# Side-chain replacements in a minibinder against a MarR family regulator

The starting design was a helical minibinder of 72 residues, modelled against a MarR family transcriptional regulator from Methanobrevibacter. All structures and outcomes described here were computed, and none was measured in an experiment.

Target sequence: MIFLTGYGGVIIKFEKVVESHTYDRFGEILYILHKNNRKYLNDSLAEHDLNLLQAMCMLILLGKETCTQKELTEFLFLTKSGVTKAITKLEKDGYISKEKSPSDSRQYVLRLTKKGMEMIPTLIEINNRWEEEVGLNDLDDEFFEKLKTLAYNAIELNEKNQ

Starting design: EVSEMFKALKEVAKYALETLKKDPNGREEVREYAEEKLKEHGDVAAKIFDALIKSGNPRALSSFLYYLLKSL

In silico complex, binder last:
Amino acid sequence: MIFLTGYGGVIIKFEKVVESHTYDRFGEILYILHKNNRKYLNDSLAEHDLNLLQAMCMLILLGKETCTQKELTEFLFLTKSGVTKAITKLEKDGYISKEKSPSDSRQYVLRLTKKGMEMIPTLIEINNRWEEEVGLNDLDDEFFEKLKTLAYNAIELNEKNQ
Amino acid sequence: EVSEMFKALKEVAKYALETLKKDPNGREEVREYAEEKLKEHGDVAAKIFDALIKSGNPRALSSFLYYLLKSL
Repeated sequence: MIFLTGYGGVIIKFEKVVESHTYDRFGEILYILHKNNRKYLNDSLAEHDLNLLQAMCMLILLGKETCTQKELTEFLFLTKSGVTKAITKLEKDGYISKEKSPSDSRQYVLRLTKKGMEMIPTLIEINNRWEEEVGLNDLDDEFFEKLKTLAYNAIELNEKNQ
Repeated sequence: EVSEMFKALKEVAKYALETLKKDPNGREEVREYAEEKLKEHGDVAAKIFDALIKSGNPRALSSFLYYLLKSL
């Protein structure tokens, strides 16, 4: 998911600390990237009366074509109430449609509408712009493979300590 | 309508993934195929795919196409 990078709760106030550092510590660099990525995405989405959660919901629906509300909640690793609010607004604004599941009337099947599909290019372009502007497009395959290795090692380390 | 658009997008995404896997220089071939195939379903599908392929980062395109086809 394009907008799933940088999910976390400790973003603010790091700016004052950054000016006092040499940017040598990986955790500080990662925090700076995360904070500014989320700020850029939310600021750009706000111009379209959208927030990041709403955009993520729409992009998941593009990838899956249809999705139950339960499945969407599970993909986002968020609270049910937060996802429900995002879905409600997206439906009200005409970006998605919601119908009861034919196989389970207690669940809703979600789809992008034509209006929703028309917004998708904008969502993708916002992310593309950020990646271009910060220079991700200039980095080679070796950089990304090493970064993926670190991410897998970090996951594995946490699982080993359980 | 929207369902047919999704089928076309998935078909083009599959073609793109297979073509770029065999020939990394095949971006223009994929772009031409996508334009022709998606034009029948209106401008929206073509704009979606064009935005995906315009990332300029081959790994980002491949990763997103993978998730588009296999997101479960």

The binder sat on a mostly helical surface, using helices 1, 3 and 4. Its Met5, Phe6, Val44, Ile48, Leu52 and Leu68 covered a hydrophobic strip formed by target Leu62, Met117, Ile120, Pro121 and Ile124. The loop before helix 4 met target Asn137, while binder Arg59 lay against target Phe144 and formed a salt bridge with Asp141. Each mutant was made from and compared with the baseline, meaning the best design up to that point.

## Arginine in place of Gly56

Predicted binding was essentially unchanged, and the starting design remained the baseline. The loop glycine had only grazed target Asn137, and the arginine, despite its reach and charge, found no lasting partner.

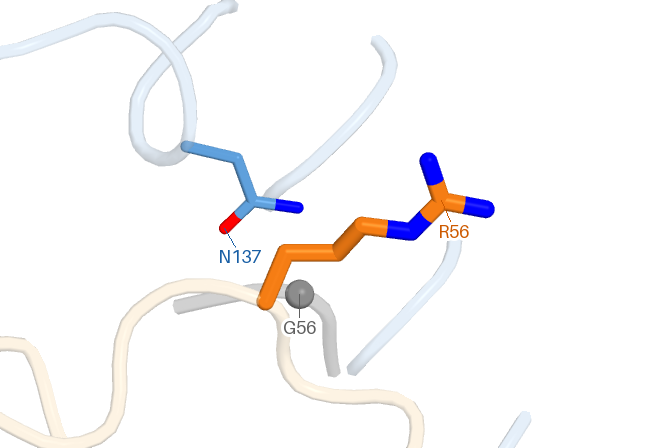
Arginine in place of Gly56, with the old residue in gray, the new one in orange and target Asn137 in blue. The close-ups each come from a single predicted structure, whose polar contacts are dashed; the discussion ignores those that don't recur across predictions.

## Alanine in place of Val44, isoleucine in place of Phe64, glycine in place of Ser71

This mutant was predicted to bind about as tightly as the baseline and was set aside. Ala44 still met target Met117 and Glu118, and neither residue at position 64 engaged steadily. Gly71 gave up the serine's hydrogen bond to the target Gly63 backbone, suggesting that bond was dispensable.

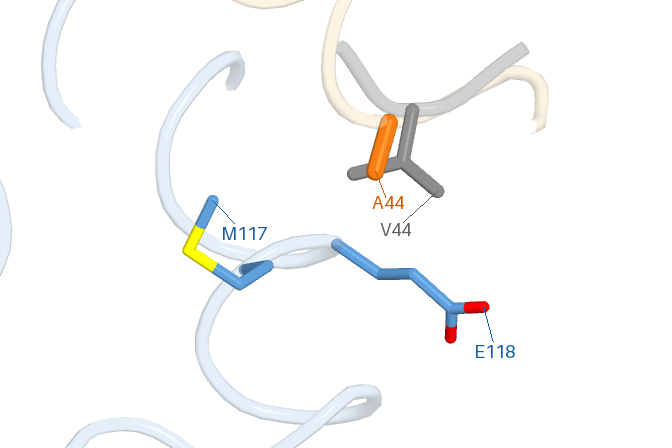
Alanine in place of Val44, beside target Met117 and Glu118.

## Leucine in place of Ser3, alanine in place of Lys47, isoleucine in place of Leu72

The baseline stayed, since predicted affinity hardly moved. Leu3 rested against target Glu65, to which serine had hydrogen-bonded, and Ala47 preserved the lysine's contact with target Pro121. At the binder's C terminus, Ile72 lost a faint contact with target Lys64.

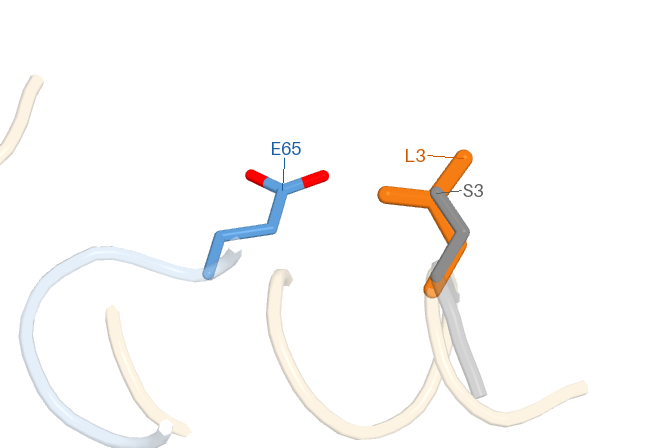
Leucine in place of Ser3, beside target Glu65.

## Isoleucine in place of Val2, leucine in place of Ser3, glutamate in place of Leu72

Binding was predicted to be neither tighter nor weaker, and nothing was kept. Leu3 again traded a hydrogen bond for packing against target Glu65. Binder positions 2 and 72 stayed at the fringe of the interface, which may explain their tolerance.

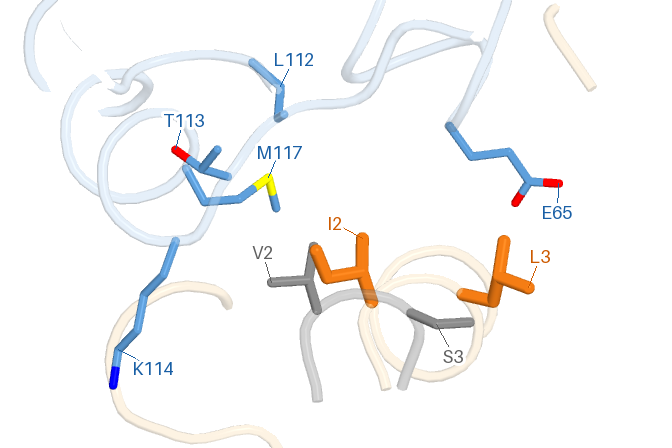
Isoleucine in place of Val2 and leucine in place of Ser3, near target Glu65, Leu112 and Met117.

## Phenylalanine in place of Ser55, asparagine in place of Gly56, histidine in place of Arg59

These replacements left predicted binding about level and were dropped. In a shifted pose, Phe55 leaned on target Asn128, giving up the serine's backbone hydrogen bond to Asn137, which binder Asn56 now contacted. His59 met target Asp141 without the salt bridge. New packing may have offset the lost polar interactions.

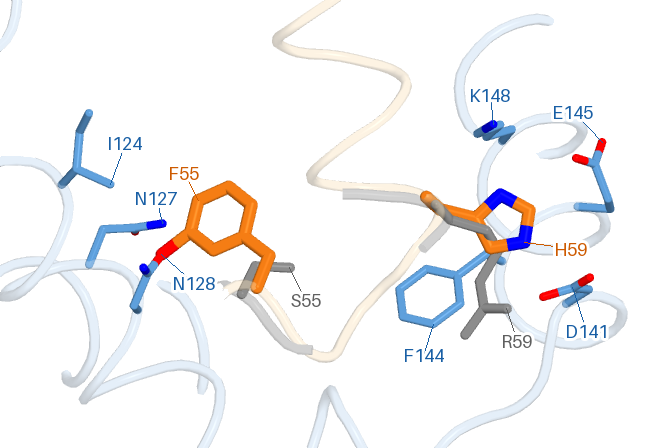
Histidine in place of Arg59 and phenylalanine in place of Ser55, near target Asn128, Asp141 and Phe144.

## Leucine in place of Val2, isoleucine in place of Leu9, glutamine in place of Lys10

Modelled affinity was similar, so the baseline held. In helix 1, Leu2 and Ile9 only skimmed the target, while Gln10 gained a hydrogen bond to the target Gly63 backbone. Elsewhere, binder Met5 lost its packing against target Met117, and binder Arg59 paired with target Glu145 but approached the similarly charged Lys148.

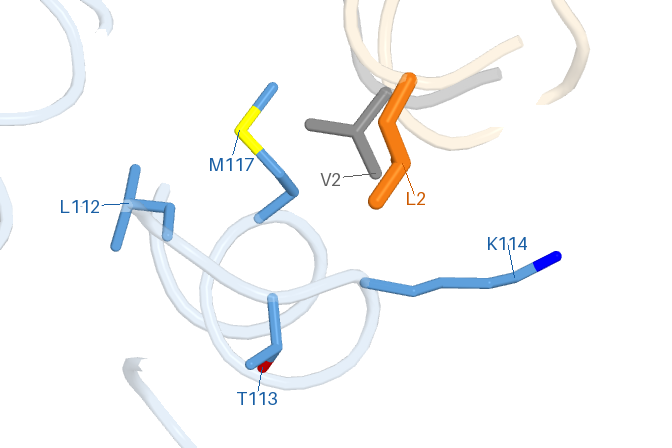
Leucine in place of Val2, near target Leu112, Thr113, Lys114 and Met117.

## Tyrosine in place of Lys10, phenylalanine in place of Lys47, lysine in place of Arg59

The mutant was predicted to bind more weakly and was discarded. In the baseline, Lys10 had grazed target Gly63, Lys47 had met target Pro121, and Arg59 had engaged target Asp141 and Phe144. The mutant could not be placed reliably, so contacts could not explain the decline.

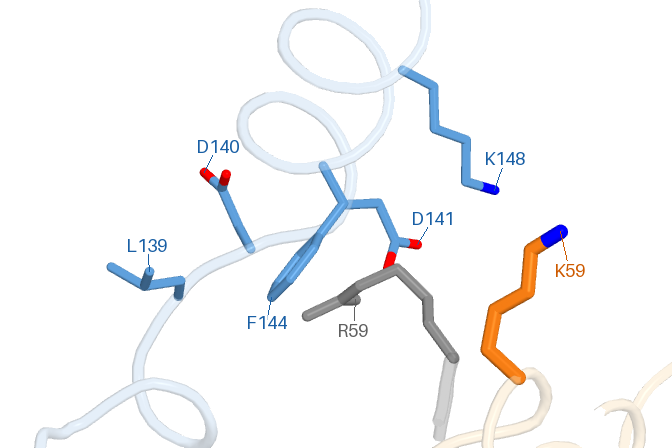
Lysine in place of Arg59, overlaid on the baseline pose near target Asp141, Phe144 and Lys148.

## Isoleucine in place of Phe6, phenylalanine in place of Lys10, arginine in place of Lys54

No real change in binding was predicted, and the baseline stood. The smaller Ile6 retained target Met117 but lost Leu62 and Glu65, while Phe10 found no stable partner. In helix 3, Arg54 formed a salt bridge with target Glu125, possibly compensating.

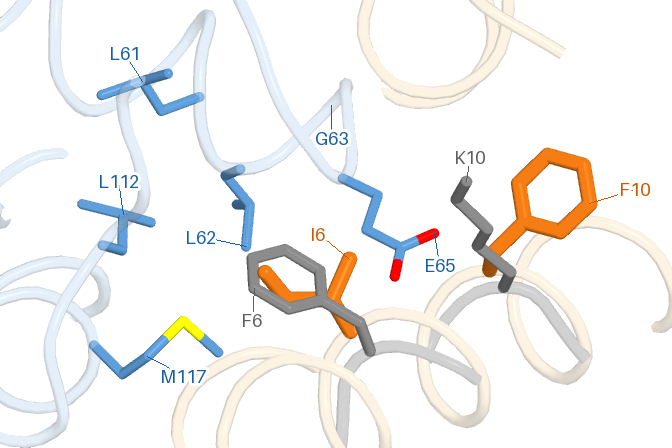
Isoleucine in place of Phe6 and phenylalanine in place of Lys10, near target Leu62, Gly63, Glu65 and Met117.

## Methionine in place of Ile48, glutamate in place of Asn57, valine in place of Leu68

Weaker binding was predicted, and these replacements were abandoned. Binder Ile48 and Leu68 had covered parts of the hydrophobic strip, and Asn57 had rested on target Asn137. Glutamate might have been unwelcome near the target's acidic residues, but without a dependable pose the cause stayed open.

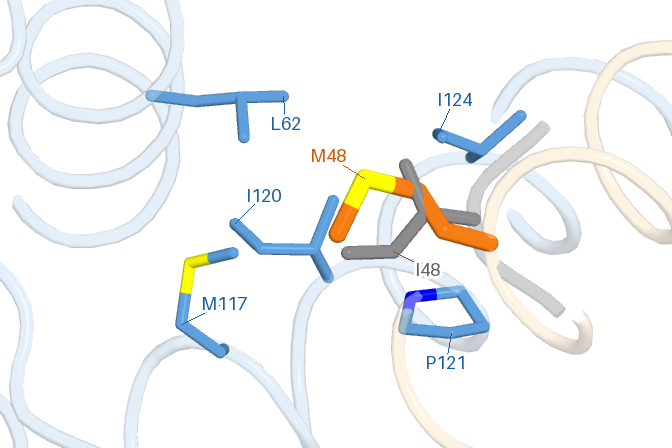
Methionine in place of Ile48, near target Leu62, Ile120 and Pro121.

## Glutamine in place of Met5, alanine in place of Gly26, phenylalanine in place of Ser71

This combination roughly matched the baseline in predicted affinity and went no further. Gln5 only brushed target Met117, where methionine had packed, and loop position 26 stayed out of the interface. Phe71 kept contact with target Lys64 but lacked the hydroxyl that had bonded to Gly63.

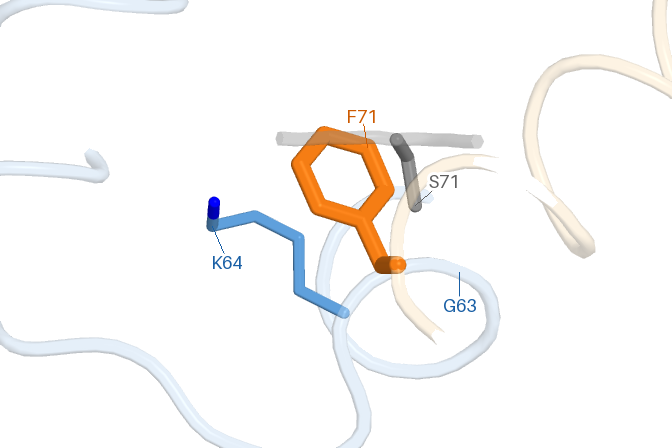
Phenylalanine in place of Ser71 near target Gly63 and Lys64, with the old binder overlaid on the new pose.

## Arginine in place of Gly56, leucine in place of Ala60, lysine in place of Phe64

This mutant was predicted to bind far more tightly and became the baseline. In helix 4, Ala60 had scarcely reached target Glu131, whereas leucine nestled among Glu131, Leu136, Asn137 and Phe144. Unlike the unengaged phenylalanine, binder Lys64 hydrogen-bonded to target Asn128 and formed a salt bridge with Glu131.

In the binder's loop, Arg56 paired with target Glu132 and Asp138, and Asn57 gained hydrogen bonds to the target backbone at Asn137 and Leu139. A hydrophobic anchor flanked by positive charges appeared to suit this acid-rimmed patch. Arg56 alone had made no difference, so its salt bridges probably depended on the accompanying replacements, whose contributions could not be separated.

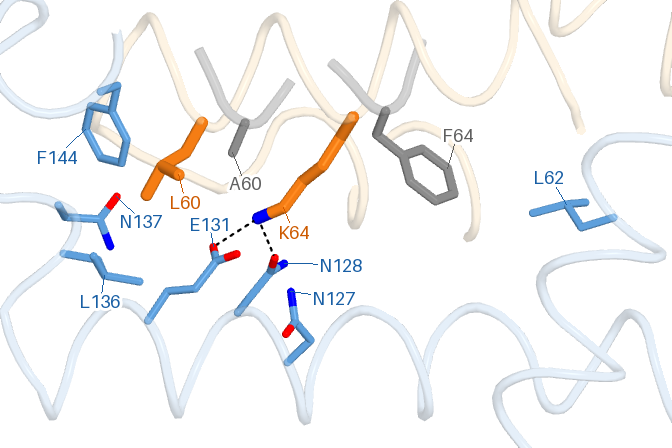
Leucine in place of Ala60 and lysine in place of Phe64, near target Asn128, Glu131, Leu136 and Phe144.

## Glutamate in place of Lys54, phenylalanine in place of Asn57, methionine in place of Leu60

Predicted binding became much weaker, and the mutant was rejected. Phe57 reached target Phe144 but forfeited the asparagine's hydrogen bonds, while Met60 only skimmed the patch leucine had occupied. Binder Arg56 lost its salt bridges, and position 54 remained marginal. Loosening around the loop was the likely cause.

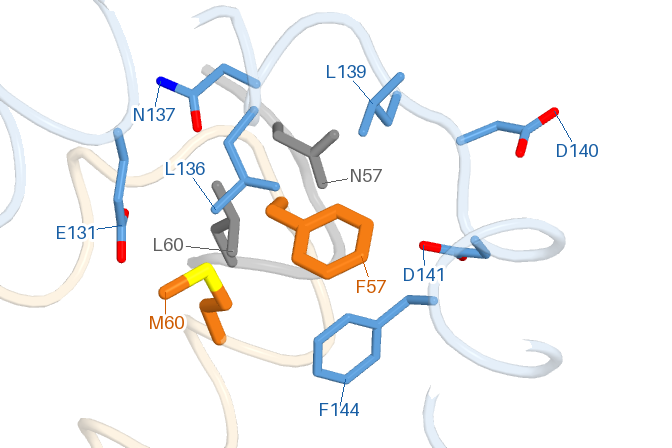
Phenylalanine in place of Asn57 and methionine in place of Leu60, near target Glu131, Asn137 and Phe144.

## Tyrosine in place of Asn57

With this single replacement, the design was predicted to bind far more weakly, so Asn57 stayed. Tyrosine lay against target Leu139, Asp140 and Phe144 and bonded to the Asp140 backbone, but the bonds to Asn137 and Leu139 vanished. Binder Arg56 also lost target Asp138, and Leu60 lost target Leu136. The short amide apparently positioned its neighbours in a way the bulky ring could not.

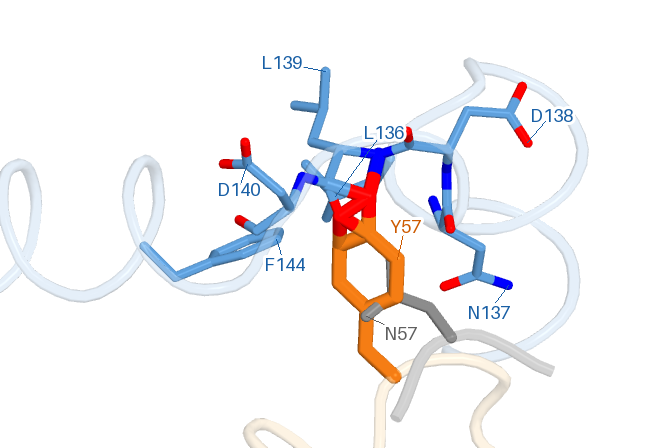
Tyrosine in place of Asn57, near target Asn137, Leu139, Asp140 and Phe144.

## Tyrosine in place of Ser3, glutamine in place of Arg56, methionine in place of Leu60

Computed affinity fell sharply, leaving the baseline as it was. Tyr3 gained packing against target Glu65, but neutral Gln56 lost the arginine's salt bridges, and binder Asn57 lost its bonds to the target backbone. Met60 again made only glancing contacts, hinting that branched leucine fitted better.

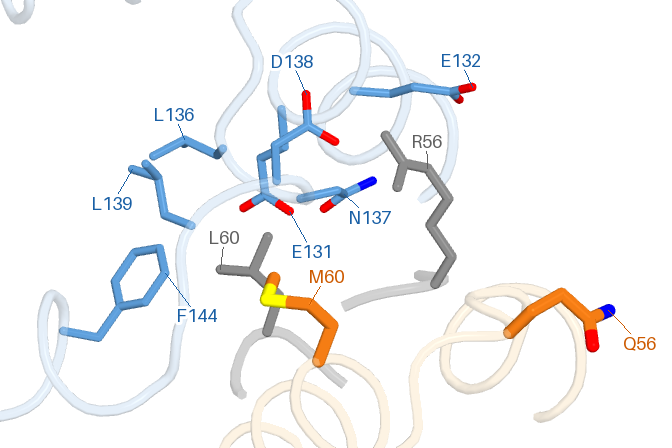
Methionine in place of Leu60 and glutamine in place of Arg56, near target Glu132, Leu136, Asp138 and Phe144.

## Phenylalanine in place of Leu52, aspartate in place of Arg59, proline in place of Leu60

The mutant was predicted to bind much more weakly and was not kept. Phe52 still met target Ile124, but the pose shifted. Asp59 reversed the charge that had paired with target Asp141 and Glu145, and Pro60 met Asp141 instead of the leucine's patch. Charge repulsion and the loss of the anchor were both plausible causes.

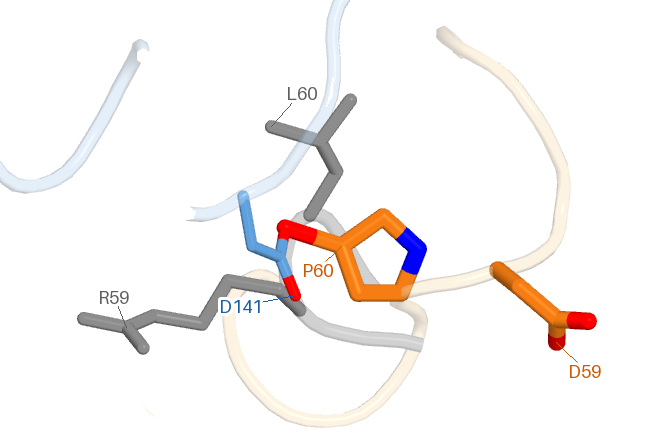
Proline in place of Leu60 and aspartate in place of Arg59 near target Asp141, with the old binder overlaid on the new pose.

## Glutamate in place of Lys10, phenylalanine in place of Leu52, arginine in place of Lys64

A large predicted loss of affinity ruled this set out. Glu10 had no lasting contact, and Phe52 reached target Leu62 as well as Ile124. Arg64 kept the salt bridge to target Glu131 but lost the hydrogen bond to Asn128. Binder Arg56 and Asn57 also lost contacts, so the added bulk may have displaced the loop.

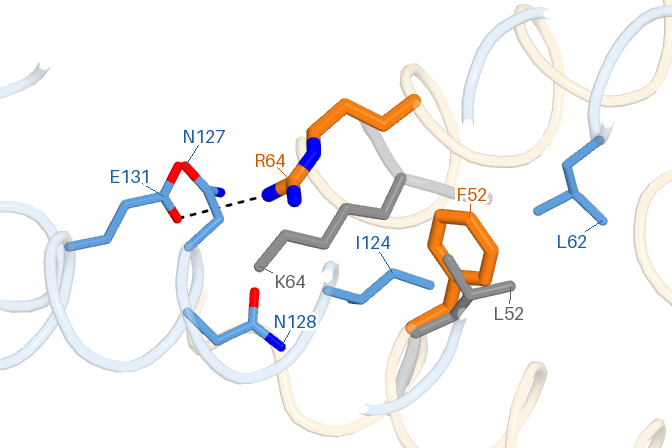
Arginine in place of Lys64 and phenylalanine in place of Leu52, near target Leu62, Ile124, Asn128 and Glu131.

## Alanine in place of Met5

Tighter binding was predicted, and this mutant became the baseline. Alanine hardly reached target Met117, against which methionine had packed, but binder Ile48 now contacted that residue. Trimming helix 1 may have let Met117 settle against helix 3.

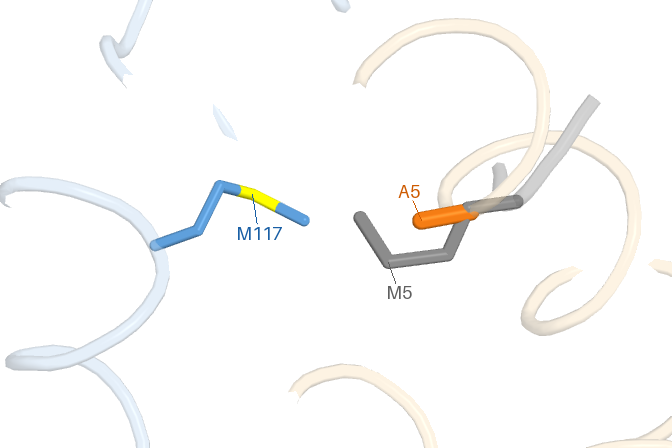
Alanine in place of Met5, beside target Met117.

## Glutamine in place of Ala5, isoleucine in place of Phe6, threonine in place of Val44

This mutant was predicted to bind more tightly, and its replacements were all kept. Gln5 restored packing against target Met117, Ile6 and Thr44 retained their predecessors' partners, and binder Val2 settled against target Leu112. Gln5 and Ile6 had each appeared in mutants with unchanged predicted binding, so the benefit may have depended on context. The contacts did not single out a cause.

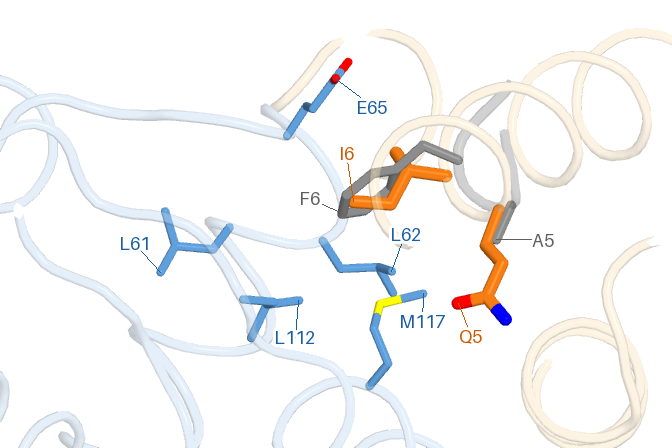
Isoleucine in place of Phe6 and glutamine in place of Ala5, near target Leu62, Glu65, Leu112 and Met117.

## The final design

The best design overall carried Gln5, Ile6, Thr44, Arg56, Leu60 and Lys64. It was predicted to bind far more tightly than the starting design, through a confidently modelled interface.

Final sequence: EVSEQIKALKEVAKYALETLKKDPNGREEVREYAEEKLKEHGDTAAKIFDALIKSRNPRLLSSKLYYLLKSL

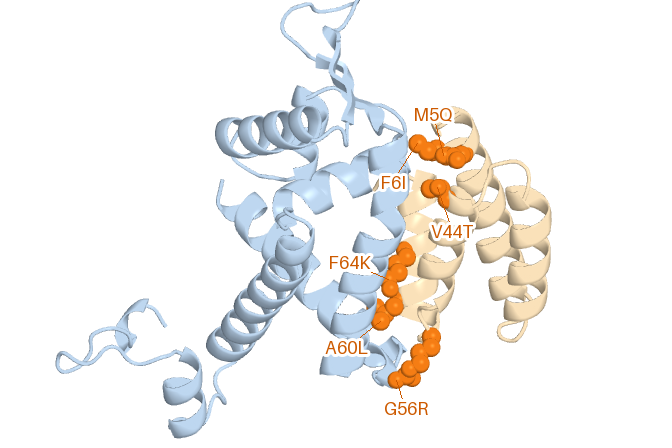
The final complex, with the target in pale blue, the binder in pale orange and side chains that differ from the start as orange spheres.

## What this target wanted from a binder

The predictions most strongly favored a close fit to the target stretch from Asn128 to Glu145. On the binder, this meant leucine at position 60 against target Leu136 and Phe144, and asparagine at 57 bonding to the target backbone. Positive side chains surrounded them: Arg56 for target Glu132 and Asp138, Arg59 for target Asp141 and Glu145, and Lys64 for target Glu131 and Asn128.

On the hydrophobic strip, the favored design kept aliphatic Ile48, Leu52 and Leu68, with Gln5, Ile6 and Thr44 around target Met117. Alanine was preferred to methionine at binder position 5, while the chain ends tolerated varied side chains.

The clearest thing to avoid was an aromatic ring at binder position 57. The predictions also disfavored mutants carrying methionine or proline at 60, aspartate at 59, glutamine at 56, phenylalanine at 52 or arginine at 64, although these were tried only in combination. New packing did not make up for disturbing the loop's hydrogen bonds and salt bridges once they had formed.